The surface this binder covers belongs to a PKD domain-containing protein from Promicromonosporaceae. It is a patch of strands and loops, mixing aromatic, proline and aliphatic side chains with an arginine-rich stretch. The binder is a helical miniprotein of 80 residues.

Target sequence: MAHEGIECDADQEVQGALFEQQRSGDTWTVPRVVEEESCLDPTAPSQDQEQQERRQVDIPAAAARAFRNMTIEPSSLAVQPPDGWTLVNLDTIAYAEDEPRMVDTTLFGVPVSIRAVPDTYTWNWGDGTSATGPDPGGPYPDHTVAHAYLAPGKATITLTTTWRGQFRLPGDQIWRDVAGQATTVTQSPPIEIREARTRLVEDLSR

Starting binder: MEEFEEFEELVDEKFEKLKKLYEENKEEFEEFLFEFLRKNPEIAEKIYQKLAERVYKNGSKNDADILEDIAEVYEKYKEQ

Predicted structure:
């Protein structure tokens, strides 16, 4: 009970107003959303609670910091044809795995899920050209990202993925955005670009 | 449909014939394909799809050479 409290309305005559919540070091009770009328705990007389100090916790900022410190596994980069070769003028297909990256952490004593979601892909084809967009591509025959090399030689495809962050509190059903971006880089193995016109001479390999 | 099975069998038959011609005589291969495109474009399209699937999924270098030659013949056909 609460009685004639200064901040707490212990005597029930006038209830309302915000209560101070206590934050203790690295641990924290579940944050409460501040409402116009909220009364402190009426049913836990056996608990000494950290209710002497009311504080708002900036979960979005902490989540953004957690996202910034997250180690993000780079996108998988697949290239077709497989096995490190293509032909001049043959569309070379590239695509990425775009599953969200997940980490669970504790912020202010509360478990929080953080995820990185792919936002933008930049495909550097290794011949001085590149393409940028949100499309992760796909494998033959439904591919949407491809490039034809115009000269024989060797190239390495470099995929730069930009990730955006999101967090979710316990009991929430939706993900909320966090500030900031992260990038990862994935490279293909070297790709041999063979001259198509030399096929008139037998040059087949297994 | 009854013609459905006959069509697929014809596609397979022509596919194997084209592969043999490619290995044996490139000039005969191109002439056969050119006439084939003119007369049977639907079968030719299926053969192209079979080659492309083998190239992109299995990495068949031999089929890639055939695929490129078909593309060149196809462009010549369109110009005539």
């Amino acid at each position: 009970m609460a009685h004639e409290g200064i901040e707490c309305d212990a005597d029930q005559e006038v209830q309302g107003a915000l209560f101070e919540q206590q934050r203790s070091g690295d641990t924290w009770t579940v944050p409460r959303v501040v409402e116009e009328e909220s009364c402190l705990d009426p049913t836990a007389p056996s608990q000494d609670q950290e209710q002497q100090e009311r504080r708002q916790v900036d979960i979005p900022a902490a989540a953004a910091r957690a996202f910034r410190n997250m180690t993000i596994e780079p996108s998988s980069l697949a290239v077709q044809p497989p096995d490190g070769w293509t032909l001049v003028n043959l569309d070379t297909i590239a695509y990425a795995e775009d599953e969200p990256r997940m980490v669970d952490t504790t912020l202010f004593g509360v478990p929080v899920s953080i995820r990185a979601v792919p936002d933008t892909y930049t495909w550097n084809w290794g011949d001085g050209t590149s393409a940028t967009g949100p499309d992760p591509g796909g494998p033959y025959p439904d591919h949407t990202v491809a490039h034809a090399y115009l000269a024989p030689g060797k190239a390495t495809i470099t995929l730069t993925t930009t990730w955006r962050g999101q967090f979710r509190l316990p009991g929430d059903q939706i993900w909320r955005d966090v500030a900031g971006q992260a990038t990862t880089v994935t490279q293909s193995p070297p790709i041999e670009i063979r001259e198509a016109r030399t096929r008139l001479v037998e040059d087949l390999s297994r | 449909m009854e013609e459905f099975e006959e069509f697929e069998e014809l596609v397979d038959e022509k596919f194997e014939k084209l592969k043999k011609l490619y290995e044996e005589n490139k000039e005969e291969f191109e002439e056969f394909l050119f006439e084939f495109l003119r007369k049977n474009p639907e079968i030719a399209e299926k053969i192209y799809q079979k080659l492309a699937e083998r190239v992109y999924k299995n990495g068949s270098k031999n089929d890639a050479d055939i695929l490129e030659d078909i593309a060149e013949v196809y462009e010549k056909y369109k110009e005539q």

All structures here are modelled, and every verdict on binding is a prediction drawn from those models.

At the start, the binder's third helix sets Y56 among target residues Q80, P81, L90, D91, I93 and Y140, while its fourth helix lies across target W85, A196 and R199. Each round makes one swap in the template, the best design so far.

## Round 1: E68->M

If the binder is edited by E68->M, it is predicted to bind the target more strongly. In the fourth helix, glutamate rests only against target A196, whereas methionine also reaches N89 and L90. A flexible, nonpolar chain probably suits these neighbours better than a carboxylate. Binder Y22 and D65 also gain hydrogen bonds to the backbone of target R197. This variant becomes the template.

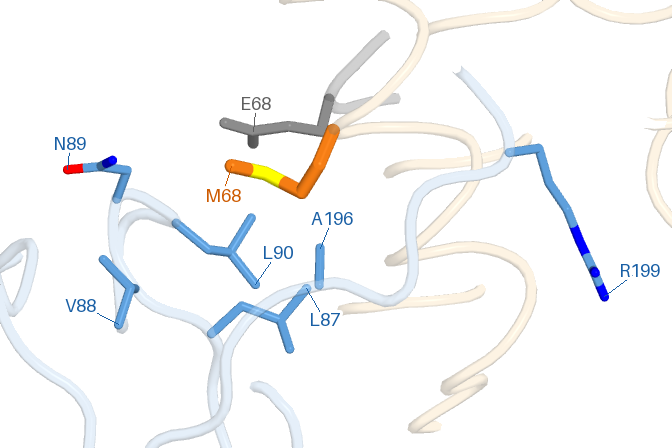
E68->M near target N89, L90 and A196, with the old side chain gray, the new one orange and target residues blue. The close-ups each come from a single predicted structure, whose polar contacts are dashed; the text follows the consensus of the predictions, so the two can differ.

## Round 2: K61->E

K61->E renders the binder neither more nor less potent in the prediction. Both side chains lie against target W85 from the fourth helix, and glutamate turns a like-charge encounter with target R194 into a salt bridge. Binder Y22 loses contacts with target R197 and R199, however, which may cancel the benefit. The template stands.

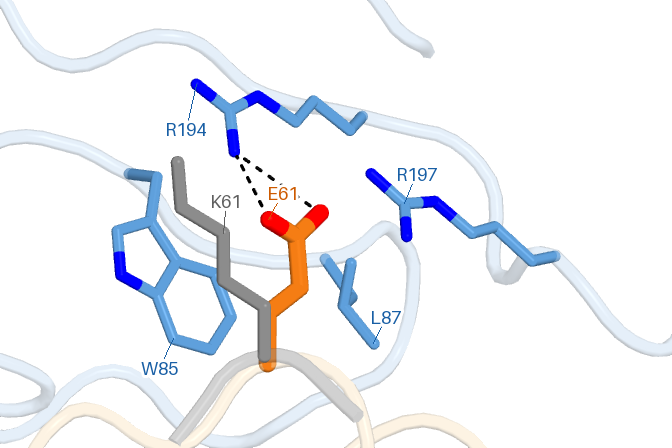
K61->E beside target W85 and R194.

## Round 3: D65->N

The D65->N variant is expected to bind as tightly as the template. Asparagine keeps both the packing on target R197 and the hydrogen bond to its backbone, suggesting that this fourth-helix contact needs no negative charge. D65 stays.

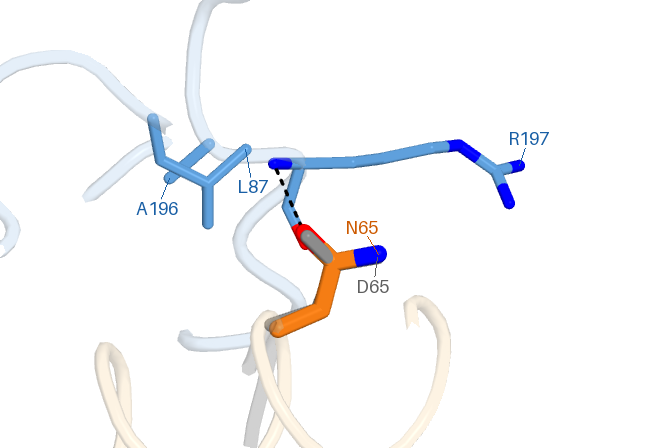
D65->N beside target A196 and R197.

## Round 4: L67->I

Assuming the binder acquires L67->I, the modelled complex is far less stable. Leucine only grazes target L90, and isoleucine makes no lasting contact. Yet the binder shifts, and its Y22 and K26 lose their hold on target R199. Isoleucine branches next to the backbone and may disturb how the fourth helix packs within the binder. L67 is kept.

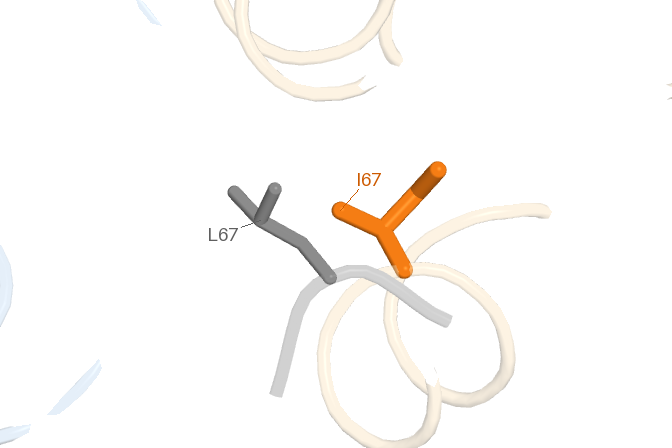
L67->I, with the old binder laid onto the new pose and no target residue near enough to draw.

## Round 5: E31->R

If E31->R is introduced, predicted binding stays about the same. Neither side chain at this second-helix position makes steady contact with the target, which is probably why reversing the charge matters so little. The swap is not adopted.

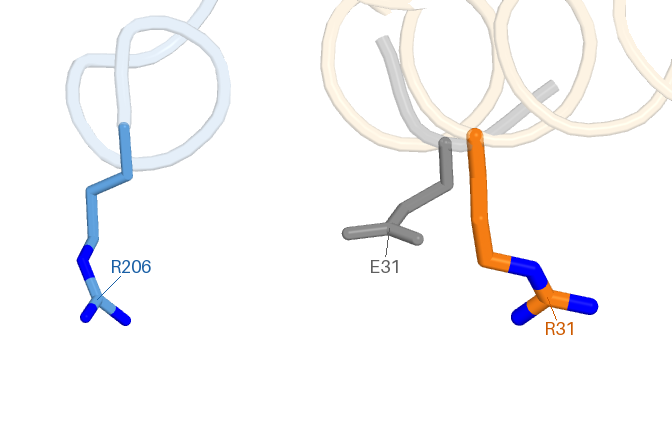
E31->R, shown with target R206.

## Round 6: K61->V

The modelled interface after K61->V is plausibly less stable. Valine still touches target W85 and removes the positive charge near R194, but binder Y22 loses its hydrogen bond to target R197. Glutamate loses that bond too without a penalty, so the difference may lie in valine's short, branched shape, which is less at home in a helix. K61 remains.

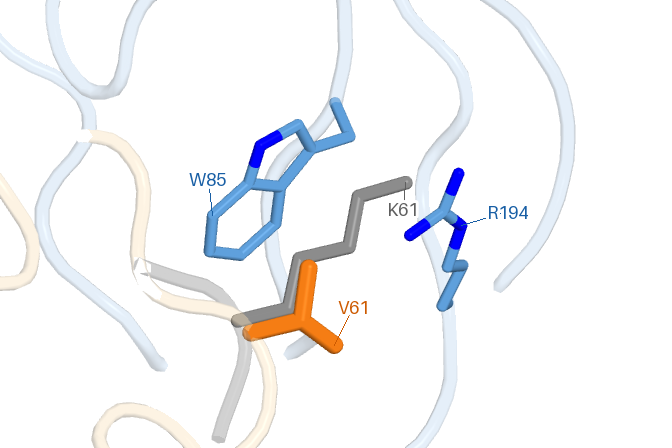
K61->V beside target W85 and R194.

## Round 7: Y22->W

Edited by Y22->W, the binder is predicted to bind more strongly. Tyrosine, in the first helix, hydrogen-bonds with target R197 and R199 and leans on R199. Tryptophan gives up those bonds but packs against both arginines, whose long chains and flat charged ends likely suit its broad ring. Binder E23 also gains a salt bridge to target R199. The template now carries M68 and W22.

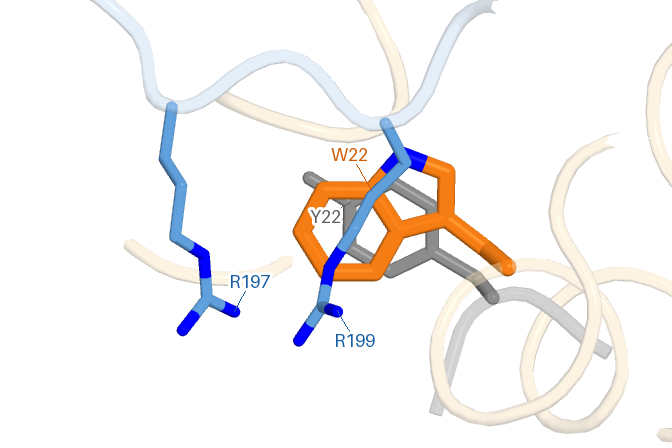
Y22->W beside target R197 and R199.

## Round 8: K61->E

On the new template, K61->E leaves predicted potency essentially unchanged. Glutamate keeps the contact with target W85 and again forms a salt bridge with R194, but binder D65 loses its own bridge to that arginine. One ion pair apparently just replaces another, and K61 stays.

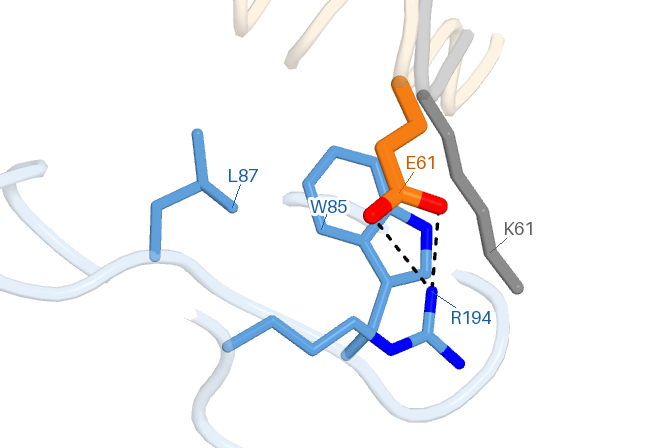
K61->E near target W85, L87 and R194.

## Round 9: A71->R

The complex with the A71->R variant is computed to be about as tight as the template's. Alanine, in the fourth helix, has no steady target contact, while arginine reaches the backbone of target N89 with a hydrogen bond. That bond may only repay the cost of shedding water and fixing a flexible chain. A71 is retained.

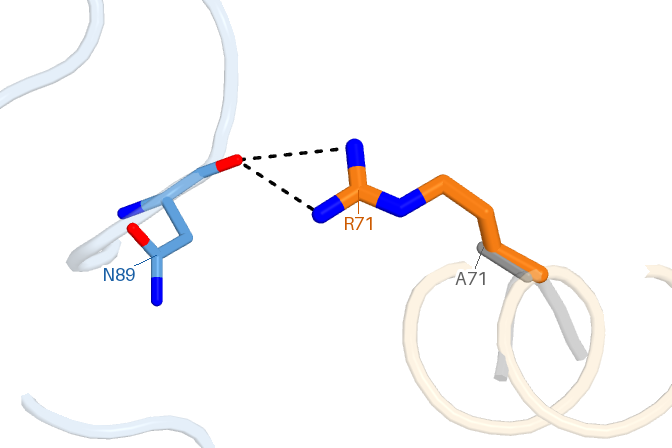
A71->R beside target N89.

## Round 10: D69->S

With D69->S, the complex is expected to be as stable as before. From the fourth helix, aspartate hydrogen-bonds to target T198 and the backbone of R199, and packs against T198 and L200. Serine merely brushes R197 and T198, and binder F29 and V73 lose touch with target L200. The contacts do not explain why this costs so little. The template keeps D69.

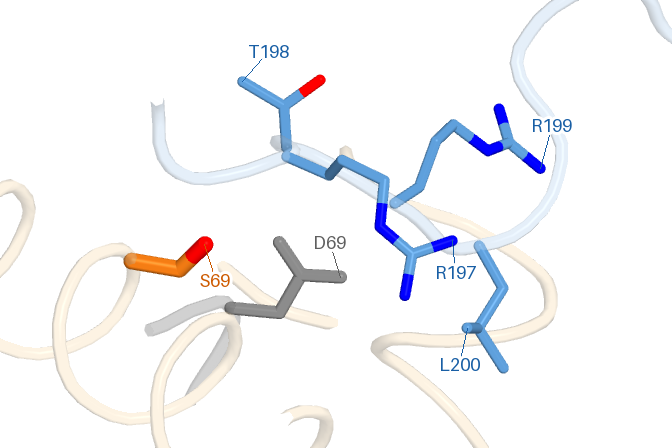
D69->S along target R197, T198, R199 and L200.

## Round 11: V73->F

If V73->F is introduced, modelled binding hardly changes. Valine, late in the fourth helix, rests on target L200. Phenylalanine finds no lasting contact despite its size, and binder D69 loses its hydrogen bonds to the target. Extra bulk brings no evident gain, so V73 stays.

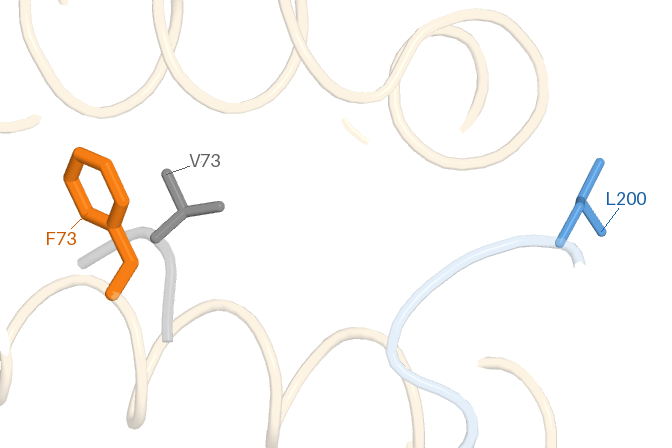
V73->F near target L200.

## Round 12: V73->T

The interface after V73->T is plausibly as stable as before in the model. Threonine resembles valine in shape but is polar, and it too loses target L200. With two different replacements tolerated, this contact appears dispensable. The template is unchanged.

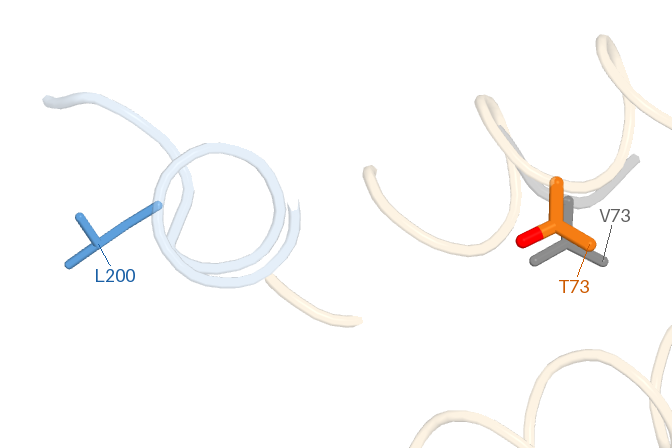
V73->T near target L200.

## Round 13: G59->L

If the binder takes G59->L, it is predicted to bind far less strongly. Glycine sits in the loop between the third and fourth helices, just skimming target P82 and W85. With leucine, the binder cannot be placed reliably on the target. There may be no room for a side chain, or the turn may need backbone angles that favor glycine. G59 is kept.

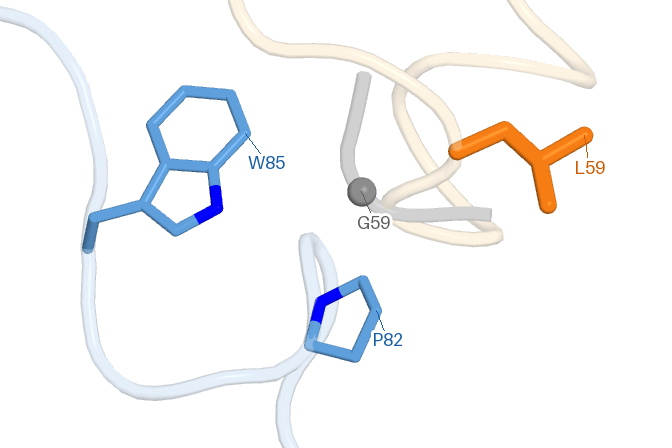
G59->L near target P82 and W85, with the variant laid onto the earlier design's pose.

## Round 14: E27->A

E27->A makes no clear difference to predicted potency. Glutamate, in the second helix, touches target V201, and alanine no longer does. A charged side chain brushing a small nonpolar one probably contributes little. E27 remains.

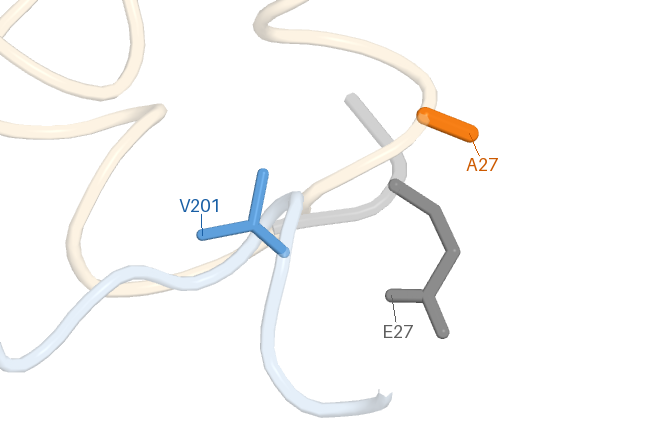
E27->A near target V201.

## Round 15: Y56->A

The Y56->A variant is expected to bind far less tightly than the template. Tyrosine packs against target Q80, P81, L90, D91, I93 and Y140. Its hydroxyl bonds to the backbone of D91, and its own backbone bonds to Q80. Alanine removes both ring and hydroxyl, and the model finds no dependable placement for the binder. Y56 looks like the main anchor, and it stays.

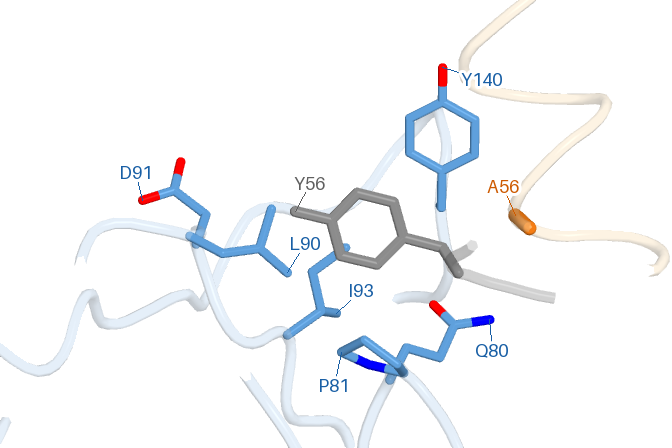
Y56->A among target Q80, P81, L90, D91, I93 and Y140, with the variant laid onto the earlier design's pose.

## Round 16: E72->F

Assuming the binder acquires E72->F, the computed complex is about equally stable. Phenylalanine extends this fourth-helix contact from target L200 to V201, but binder V73 loses L200 and binder D65 loses its bridge to target R194. Contacts seem to be redistributed with no net benefit, and E72 is retained.

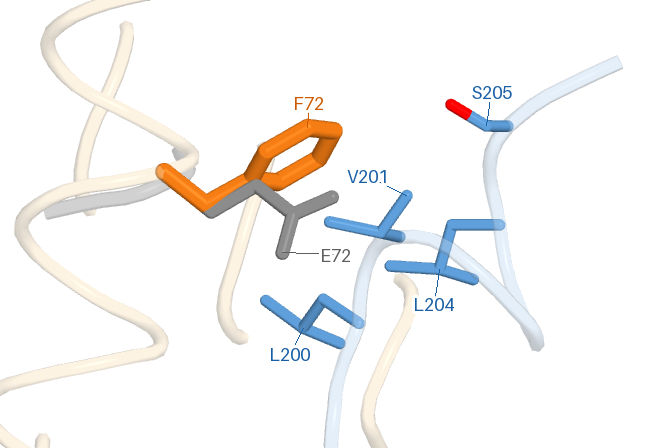
E72->F beside target L200 and V201.

## Round 17: M68->Q

If M68->Q is introduced, binding is predicted to weaken. Glutamine keeps target L90, touches L87 and hydrogen-bonds to the backbone of V88, but gives up N89 and A196. Binder E23 also loses its bridge to target R199. Methionine outperforms both glutamate and glutamine, which suggests that this site prefers nonpolar packing to a polar tip, charged or not. M68 stays.

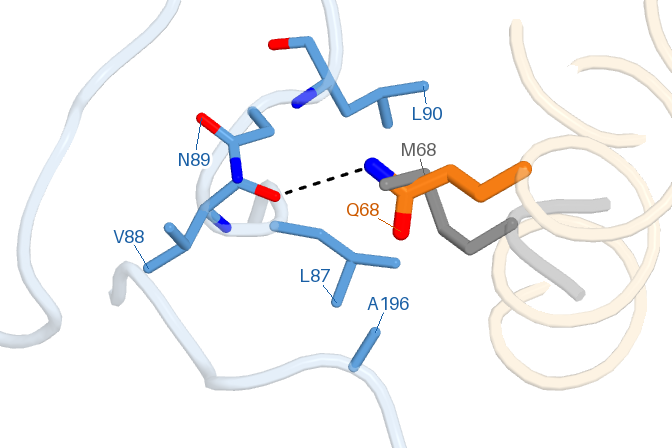
M68->Q among target L87, V88, N89, L90 and A196.

## Round 18: K57->T

After K57->T, the modelled interface is plausibly just as stable. Lysine, in the third helix, lies against target Y140, while threonine only grazes Q80 and P82. The lysine's contact seems minor, perhaps because binder A52 and Y56 also pack on Y140. The swap is left out.

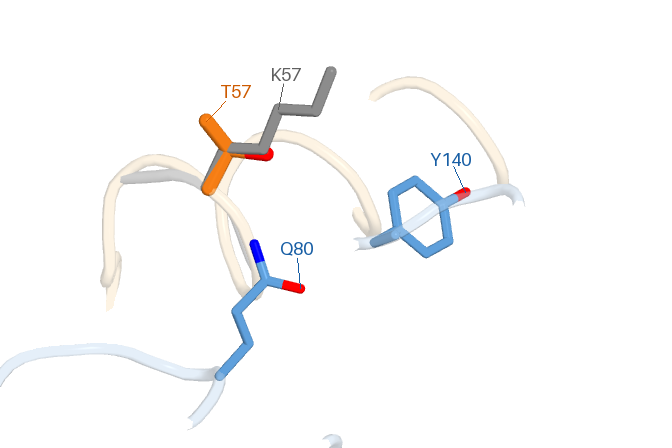
K57->T near target Q80 and Y140.

## What the target wants

The best design is the template from round 7, carrying E68->M + Y22->W. It is predicted to bind far better than the starting binder, and its interface is modelled with confidence.

Final binder: MEEFEEFEELVDEKFEKLKKLWEENKEEFEEFLFEFLRKNPEIAEKIYQKLAERVYKNGSKNDADILMDIAEVYEKYKEQ

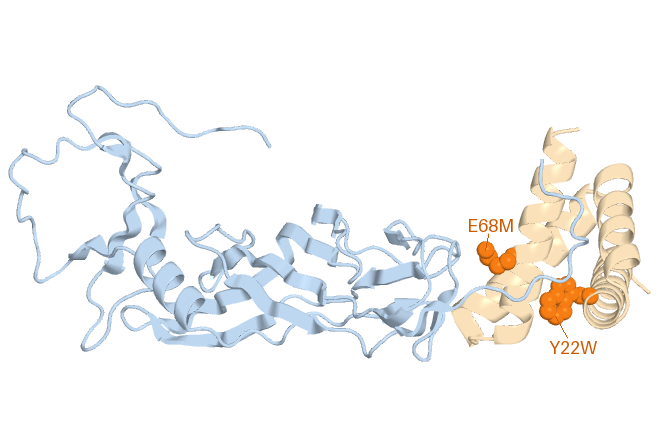
The whole final complex, with the target pale blue, the binder pale orange and the side chains that differ from the start as orange spheres.

The predictions favor three well-packed side chains on the binder. Position 56 calls for tyrosine, nestled among target P81, L90, I93 and Y140. Position 68 does best with a flexible nonpolar chain, methionine, against target N89, L90 and A196. Position 22 benefits from tryptophan's broad ring across target R197 and R199.

They also favor keeping binder G59 and L67, which scarcely touch the target but probably help the binder sit against it. The changes to avoid are trimming Y56, adding bulk at 59, placing a polar chain at 68, and branching next to the backbone, as with isoleucine at 67 or valine at 61.

Binder positions 27, 31, 57, 65, 69, 71, 72 and 73 tolerate the swaps tried, and 61 accepts either lysine or glutamate. A new salt bridge at 61, a hydrogen bond at 71 or a larger ring near target L200 brings no predicted gain, so the models favor improving the packing around target L90 and on R197 and R199.